# Mutating a minibinder against a bacterial flavodoxin-like protein

An arginine on a surface loop stands out at this site, a positive charge right beside a hydrophobic valine and phenylalanine. The target is a bacterial flavodoxin-like domain-containing protein, and the binder is a helical protein of 65 residues.

Target sequence: MKTLIVYDSFFGNTEKIAQAIGNSLSFKENVETLRVSEVKPEQLIGLELIIVGSPTRVFKPTKAIMNFLNKIPLSGLKGVKVAAFDTRISTANVSSRLLNILVKLFGYAAKPIAYKLEKKGGSLIIPPEGFFVKDSKGPLKDGELERAVDWAKIIMKTL

Starting binder: MAEALVRFFHRQNGPDDPDLLEDLEEAIRQAAPVLKKELGIDEKKFLKELKREYKRVFKELKAAQ

Backbone model:
């Protein structure tokens, strides 16, 4: 299963999640986990699974992730299984009706990533997922690396 | 309302995101009908408040570094 995990990460949190996912896949010798700036067009040739991850910036992925997705030709992911994830700060302890309405309306970075992957012809195999950080500079919330491993196991079962 | 929003996204995006204010303003513009209906928020008045609170919080956090 030729697999590419593409991520952006400014503070290491999204990178840690991406690496945990990649190391957990049973076919890991066929998995490349790359920062979005390192991805070359030939790495998409013959691809069977792509997983894309980004930190959430207001309600969006990073510009680098969006530029990468936009450059994929229309139907360029036809026959490719796709998944998306983000890192995010929890709103559970924030008493703000305004923030809650905005989050309900716009969501997080993984949703627009998944939408773009499908628009490029990909088959979304799992709902978009978010992993929690305590702050932009981290650390990840306790248990999130284990949850990322579990998410990768679910992905393997749906292949 | 504006202060809480600015502080949350300053935490989420990090201290040096040059696009933070513009992205927040765009989110408010897109949500304006819902915000007016649910919270009574006037778009123009709130965008002025958001910009003022962004500048104030930014100065506060830079001074604390």
């Amino acid at each position: 299963m030729k697999t590419l995990i593409v991520y952006d990460s400014f503070f290491g949190n999204t990178e840690k999640i991406a690496q945990a996912i990649g190391n957990s896949l049973s076919f890991k010798e066929n998995v490349e986990t790359l920062r979005v700036s390192e991805v070359k067009p030939e790495q998409l040739i013959g691809l069977e699974l792509i997983i894309v991850g980004s930190p959430t910036r207001v309600f969006k992925p990073t510009k680098a992730i969006m530029n990468f997705l936009n450059k994929i030709p229309l139907s360029g992911l036809k026959g490719v299984k796709v998944a998306a994830f983000d890192t995010r700060i929890s709103t559970a302890n924030v008493s703000s009706r305004l923030l809650n309405i905005l989050v309900k309306l716009f969501g997080y970075a993984a949703k627009p990533i998944a939408y773009k992957l499908e628009k490029k012809g990909g088959s979304l195999i799992i709902p978009p997922e978010g992993f929690f950080v305590k702050d932009s500079k981290g650390p990840l919330k306790d248990g999130e690396l284990e949850r990322a491993v579990d998410w990768a196991k679910i992905i393997m079962k749906t292949l | 309302m504006a202060e809480a929003l600015v502080r949350f996204f300053h935490r989420q995006n990090g201290p040096d995101d040059p696009d933070l204010l513009e992205d927040l303003e765009e989110a408010i513009r897109q949500a304006a009908p819902v915000l007016k209906k649910e919270l009574g928020i006037d778009e123009k008045k709130f965008l002025k408040e958001l910009k003022r609170e962004y500048k104030r919080v930014f100065k506060e956090l830079k001074a604390a570094q």

That arginine is the target's R57, followed by V58 and F59. Nearby, a target helix presents L98, L99, I101, L102, L105 and F106. The binder covers this surface mainly with its first two helices. Every structure and outcome here is computed, not measured. Each round mutates the parent sequence, the best design so far.

## Round 1: F9V and Q12H

Does the F9V/Q12H variant outperform the parent sequence? No, it is predicted to do far worse.

In the binder's first helix, F9 lies against the target's V58, F59 and L99, whereas valine only grazes V58. H12 keeps the target's I89 but loses T56. Shrinking the ring probably leaves hydrophobic surface uncovered, though either mutation could contribute.

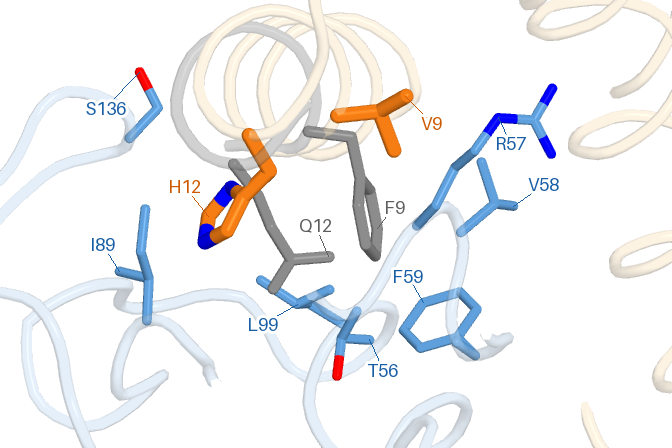
Q12H and F9V near the target's T56, V58, F59, I89 and L99, with old side chains gray, new ones orange and target residues blue. Only one of the repeated predictions is pictured each time, with dashes for its possible hydrogen bonds; a bond that most other predictions lack is treated as absent in the text.

## Round 2: Q12E and D23N

Does the Q12E/D23N variant bind more tightly or more loosely than the parent sequence? More tightly, the prediction says.

E12 keeps glutamine's contacts with the target's T56 and I89 and takes over from the binder's N13 in hydrogen bonding to the V58 backbone. A carboxylate is a good acceptor, which may explain the gain. In the second helix, N23 stays against V58 but gives up the salt bridge to the target's K60. Both mutations are carried forward.

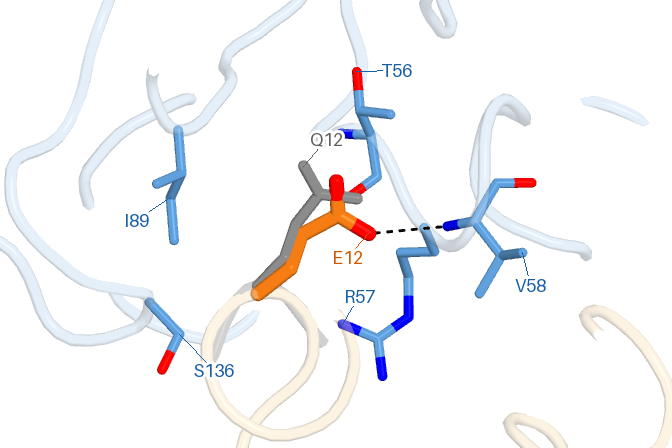
Q12E beside the target's T56, R57, V58, I89 and S136.

## Round 3: L5R and D17E

Is the L5R/D17E variant a poorer binder than the parent sequence? Yes, its predicted binding is much poorer.

L5, in the first helix, nestles among the target's L98, L99 and L102, an unwelcoming place for a charge. The binder adopts a different pose, with R5 hydrogen bonding to the backbone of the target's F106 and Y108. In the binder's loop, E17 lacks the salt bridge that D17 makes with R57.

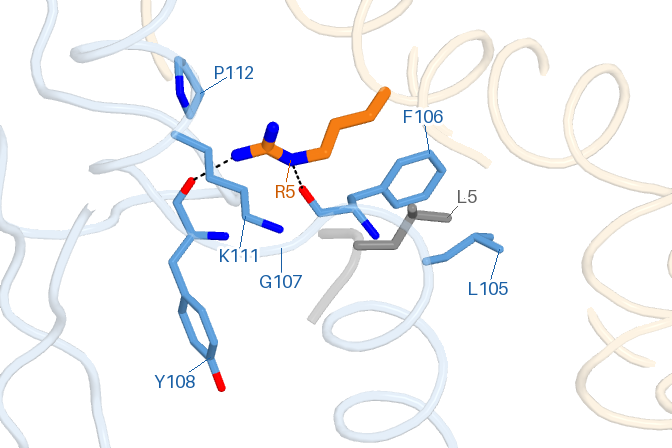
L5R near the target's F106, Y108, K111 and P112, with the old binder laid onto the new pose.

## Round 4: R11L, N13D, L20M and V34H

Together, do R11L, N13D, L20M and V34H enhance affinity, leave it alone or reduce it? They reduce predicted affinity sharply.

The binder's R11 touches the target's I89 and hydrogen bonds with K134 and S136, while N13 engages R57. Neither replacement holds a steady contact, and E12 loses its bond to V58. In the second helix, M20 and H34 sit more closely against the target's V58 and L105, apparently too little compensation.

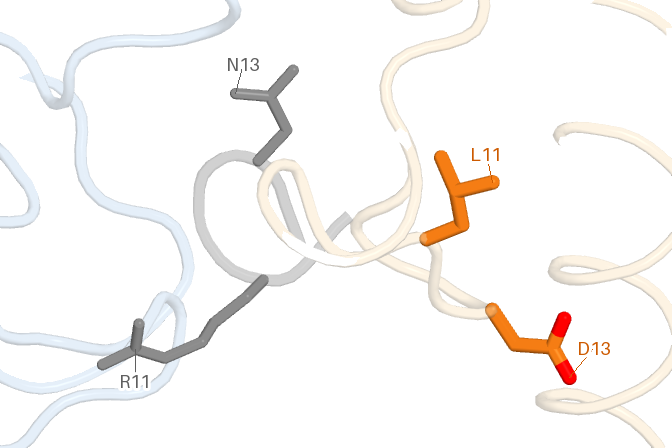
R11L and N13D with the old binder laid onto the new pose, and no target residue close enough to draw.

## Round 5: F8I, L24M, A27F and A31K

Do F8I, L24M, A27F and A31K hurt binding? Yes, severely, according to the prediction.

No reliable pose emerges, so only the old contacts offer clues. The binder's F8 spans the target's I89, T91, V94 and L99, and L24 meets V58. Both alanines face the target's F106, where larger side chains may not fit.

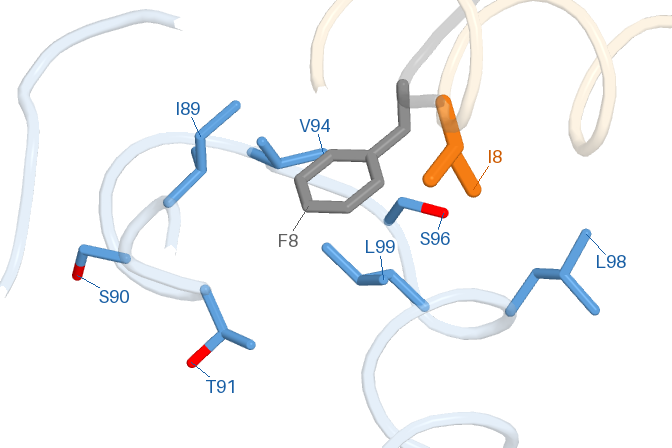
F8I among the target's I89, T91, V94 and L99.

## Round 6: E12D and N13A

Are E12D and N13A likely to reinforce the interaction? No, they are expected to undermine it badly.

D12 still hydrogen bonds to the target's V58 but no longer rests against T56 and I89, presumably because it is a carbon shorter. A13 only brushes R57, and the backbone hydrogen bond from that position disappears.

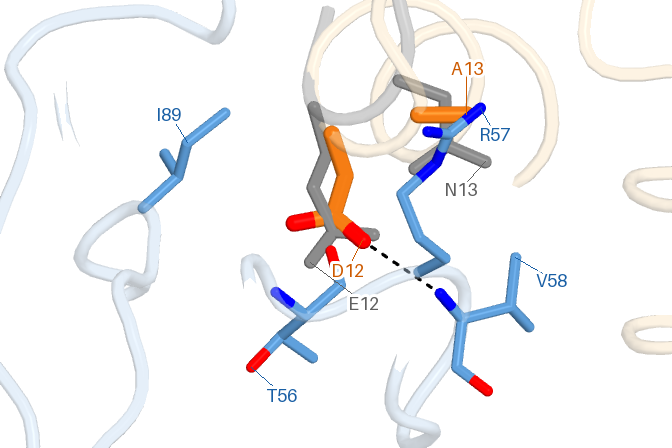
E12D and N13A beside the target's T56, R57, V58 and I89.

## Round 7: E12L and E38M

Is it correct that the E12L/E38M variant outperforms the parent sequence? No, it falls far short in the prediction.

L12 touches the target's I89 and S136, but its side chain cannot hydrogen bond to V58, and T56 is lost too. The binder's F8 and R11 also shed contacts. M38, in the second helix, meets I101 just as glutamate does, so position 12 is the likelier cause.

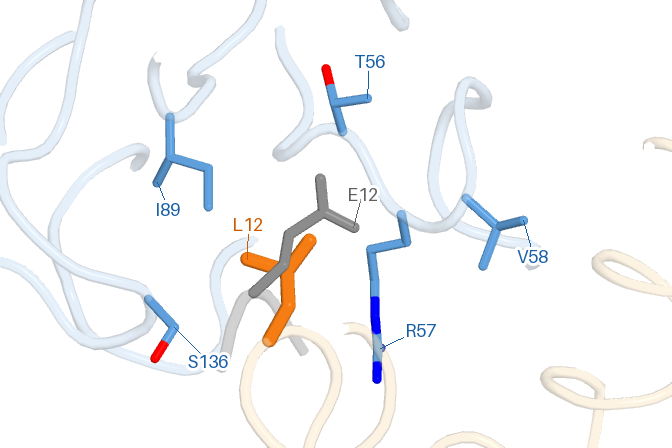
E12L near the target's T56, V58, I89 and S136.

## Round 8: F8Q and N13Y

Is binding tighter or looser with F8Q and N13Y? It is predicted to be much looser.

Q8 retains only L99 of the target patch that phenylalanine covers, and a polar amide seems a poor substitute for the ring. Y13, despite its size, merely skims the target's T56, R57 and V58, without the hydrogen bond to R57.

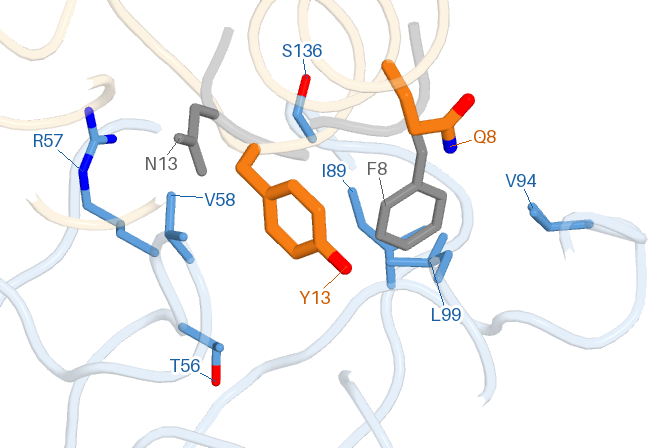
N13Y and F8Q near the target's R57, V58, I89, V94 and L99.

## Round 9: R11Y and D17S

Do R11Y and D17S make a poorer binder? Yes, a far poorer one by prediction.

Y11 keeps the target's I89 and S136 and trades the hydrogen bond to K134 for one to D135. Uncharged S17 cannot form the salt bridge with R57. Removing charges that complement the target may explain the drop.

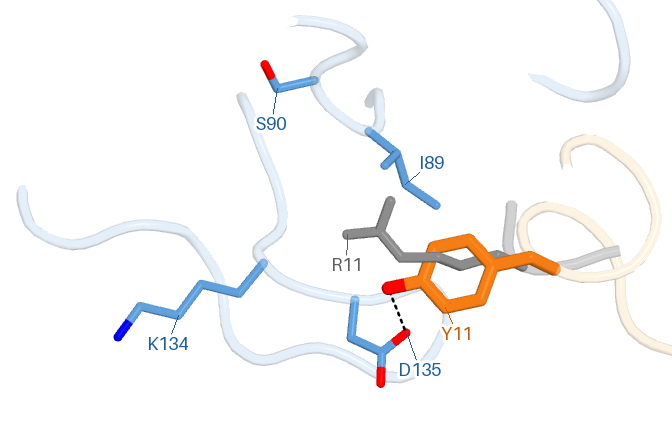
R11Y beside the target's I89, S90, K134 and D135.

## Round 10: E12L and P15F

Is the effect of E12L with P15F enhancing, neutral or detrimental? It is computed to be strongly detrimental.

L12 now touches only the target's S136, and the binder's L5, F8 and R11 each lose contact with part of the site. Loop position 15 makes no lasting contact as either residue. A second setback with leucine strengthens the suspicion that position 12 needs its polar tip.

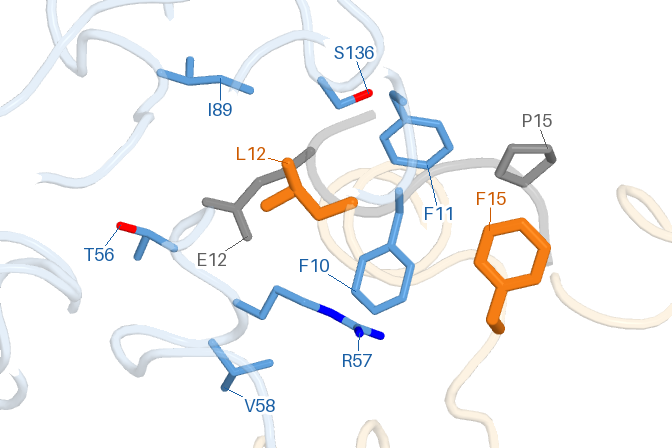
E12L and P15F with the target's F11, T56, R57, V58, I89 and S136.

## Round 11: M1F, F9A, E26Q and A31S

Do M1F, F9A, E26Q and A31S hurt binding? Yes, predicted binding drops steeply.

Like valine before it, A9 hardly reaches the target's V58 and loses F59 and L99, making it the leading suspect. In the second helix, Q26 turns a salt bridge with the target's K60 into a hydrogen bond, and S31 stays against F106. F1 gains a firmer contact with L98, which does not rescue the variant.

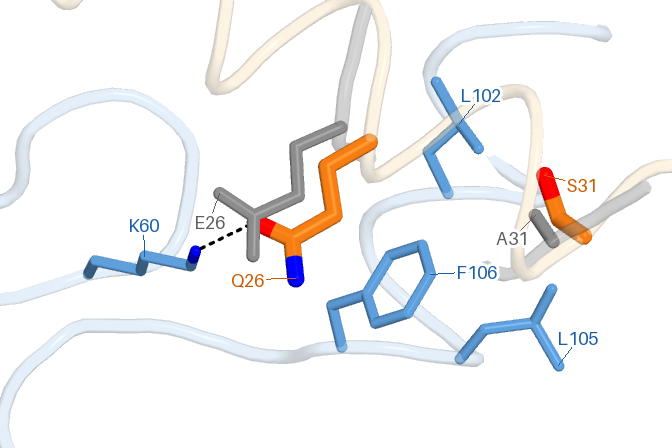
A31S and E26Q near the target's K60, L102, L105 and F106.

## Round 12: N23Y and L24K

Are N23Y and L24K likely to strengthen the interaction? No, they are expected to weaken it greatly.

In the parent sequence, both residues lie against the target's V58, but the variant cannot be placed with confidence. Tyrosine may crowd the loop, and lysine would bring a positive charge to a hydrophobic spot between the target's R57 and K60.

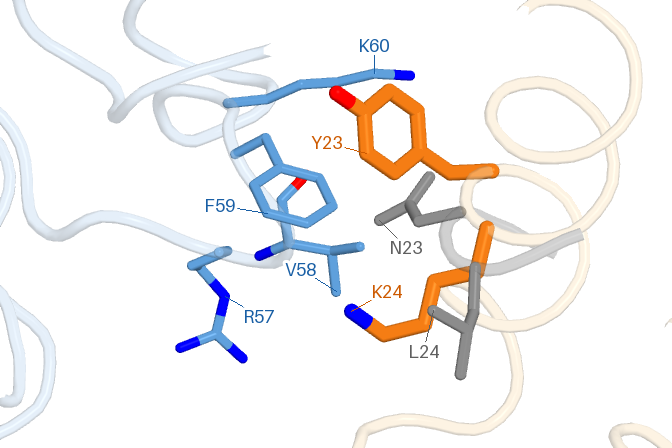
N23Y and L24K by the target's R57, V58, F59 and K60, with the variant laid onto the earlier design's pose.

## Round 13: F8M and R11A

Does the F8M/R11A variant outperform the parent sequence? No, it is predicted to lag far behind.

Although hydrophobic, M8 keeps only the target's L99, as glutamine does, which suggests that the ring's breadth matters. A11 loses I89 and the hydrogen bonds to K134 and S136. The binder's L5 also slips off L98 and L99.

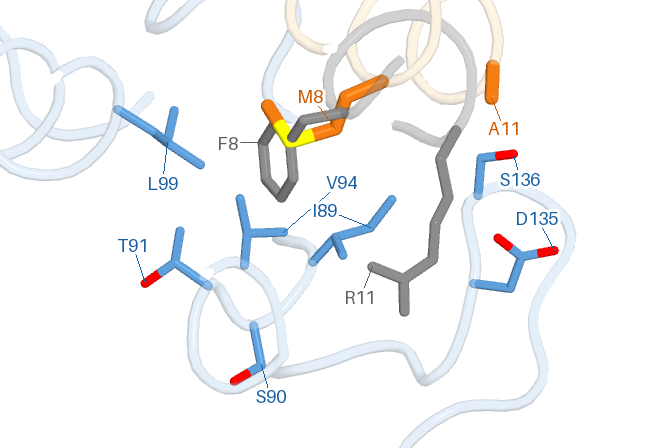
F8M and R11A near the target's I89, T91, V94, L99 and S136.

## Round 14: L5G and L35F

Does the L5G/L35F variant bind more tightly or more loosely? Far more loosely, in the prediction.

Both binder leucines normally meet the target's L98 and L102, and the variant has no dependable pose. Glycine removes a side chain and tends to destabilize helices, while phenylalanine may be too bulky at position 35.

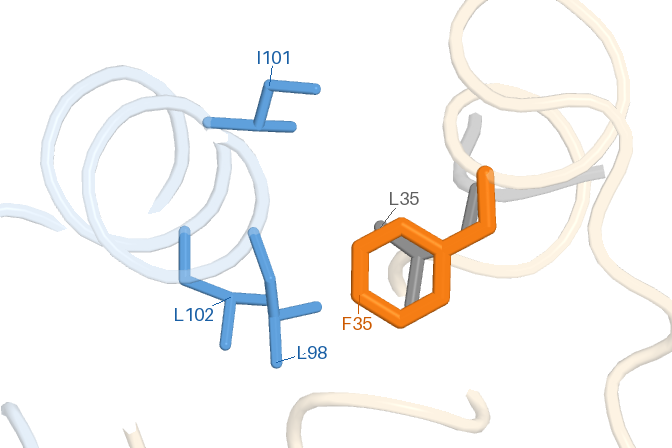
L35F beside the target's L98, I101 and L102.

## Round 15: M1I and F9W

Is the M1I/F9W variant a poorer binder? Yes, it is computed to be much poorer.

W9 keeps the target's V58, F59 and L99 and adds L102. I1 loses a faint contact with L98, and the binder's R11 leaves I89. These small changes do not explain so large a drop, although the bigger ring may strain the fit.

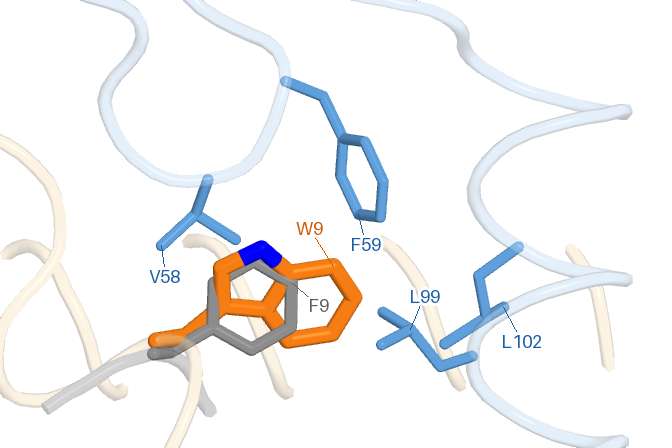
F9W among the target's V58, F59, L99 and L102.

## Round 16: A4T and V34K

Are A4T and V34K enhancing, neutral or detrimental to affinity? They enhance predicted affinity.

V34 scarcely reaches the target's I101 and L105, whereas K34 lies against both. Lysine's long hydrocarbon stem can plausibly cover them while its charge stays in water. T4, in the first helix, lightly touches the target's V94 as well as S96, and the binder's L35 gains I101. Both mutations are carried forward.

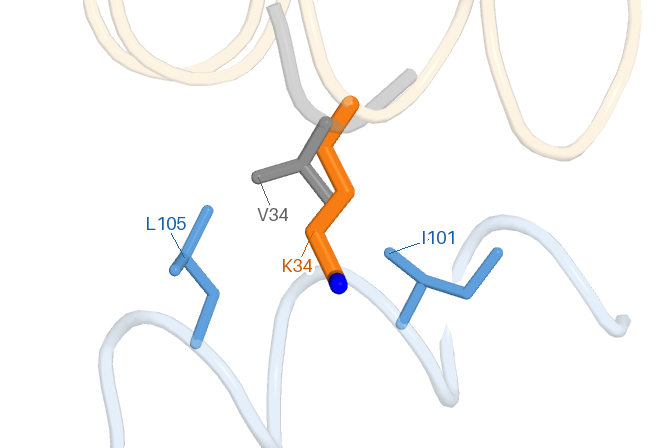
V34K beside the target's I101 and L105.

## Round 17: N13A, P15I, L20I and R52K

Do N13A, P15I, L20I and R52K hurt binding? No, they are predicted to help.

I20 settles against the target's V58, which leucine only grazes. A13 loses the hydrogen bond to R57 but stays in contact, while the binder's D19 gains a salt bridge to R57 and N23 bonds to its backbone. I15 and K52, the latter in the third helix, make no steady target contact. All four are carried forward. Since N13A is tolerated here, E12D looks the likelier culprit in round 6, though the backgrounds differ.

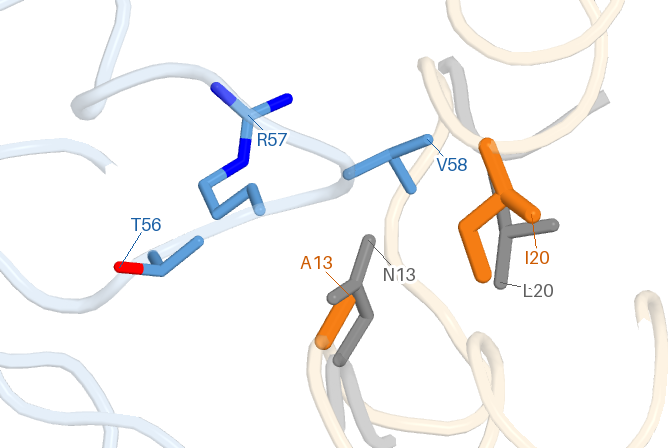
N13A and L20I beside the target's T56, R57 and V58.

## What this target wants

The best design comes from round 17. It carries A4T, Q12E, N13A, P15I, L20I, D23N, V34K and R52K, and is predicted to bind far better than the start, with a confidently modelled interface.

Final binder: MAETLVRFFHREAGIDDPDILENLEEAIRQAAPKLKKELGIDEKKFLKELKKEYKRVFKELKAAQ

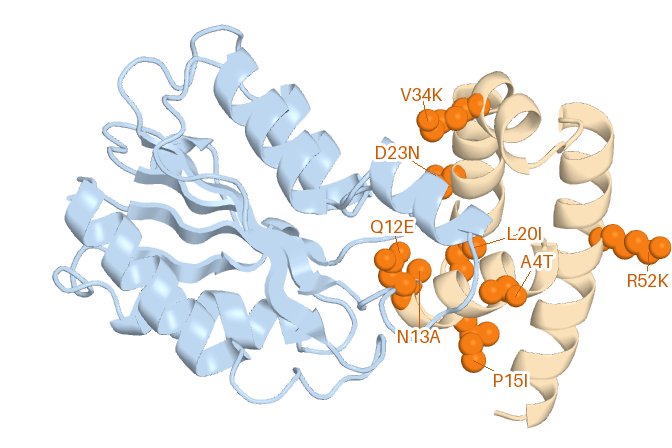
The whole final complex, with the target pale blue, the binder pale orange and side chains that differ from the start as orange spheres.

Every round combines mutations, so lessons about single positions are inferences. The predictions favor a hydrophobic center on the binder: L5 and L35 against the target's leucine-rich helix, F8 across I89, T91, V94 and L99, and F9 over V58, F59 and L99. I20 and L24 cover V58, small residues at 27 and 31 face F106, and a long side chain at 34 reaches I101 and L105.

Around that center, they favor matched polar groups. The binder's R11 bonds with the target's K134 and S136, and E12 has both the length to reach T56 and I89 and an acceptor for the V58 backbone. Acidic residues at 17, 19 and 26 pair with the target's R57, K63 and K60.

The changes to avoid, on these predictions, are replacing either phenylalanine, even with another hydrophobic residue, putting a charge at 5 or 24, crowding the positions that face F106, and giving up R11, E12 or D17.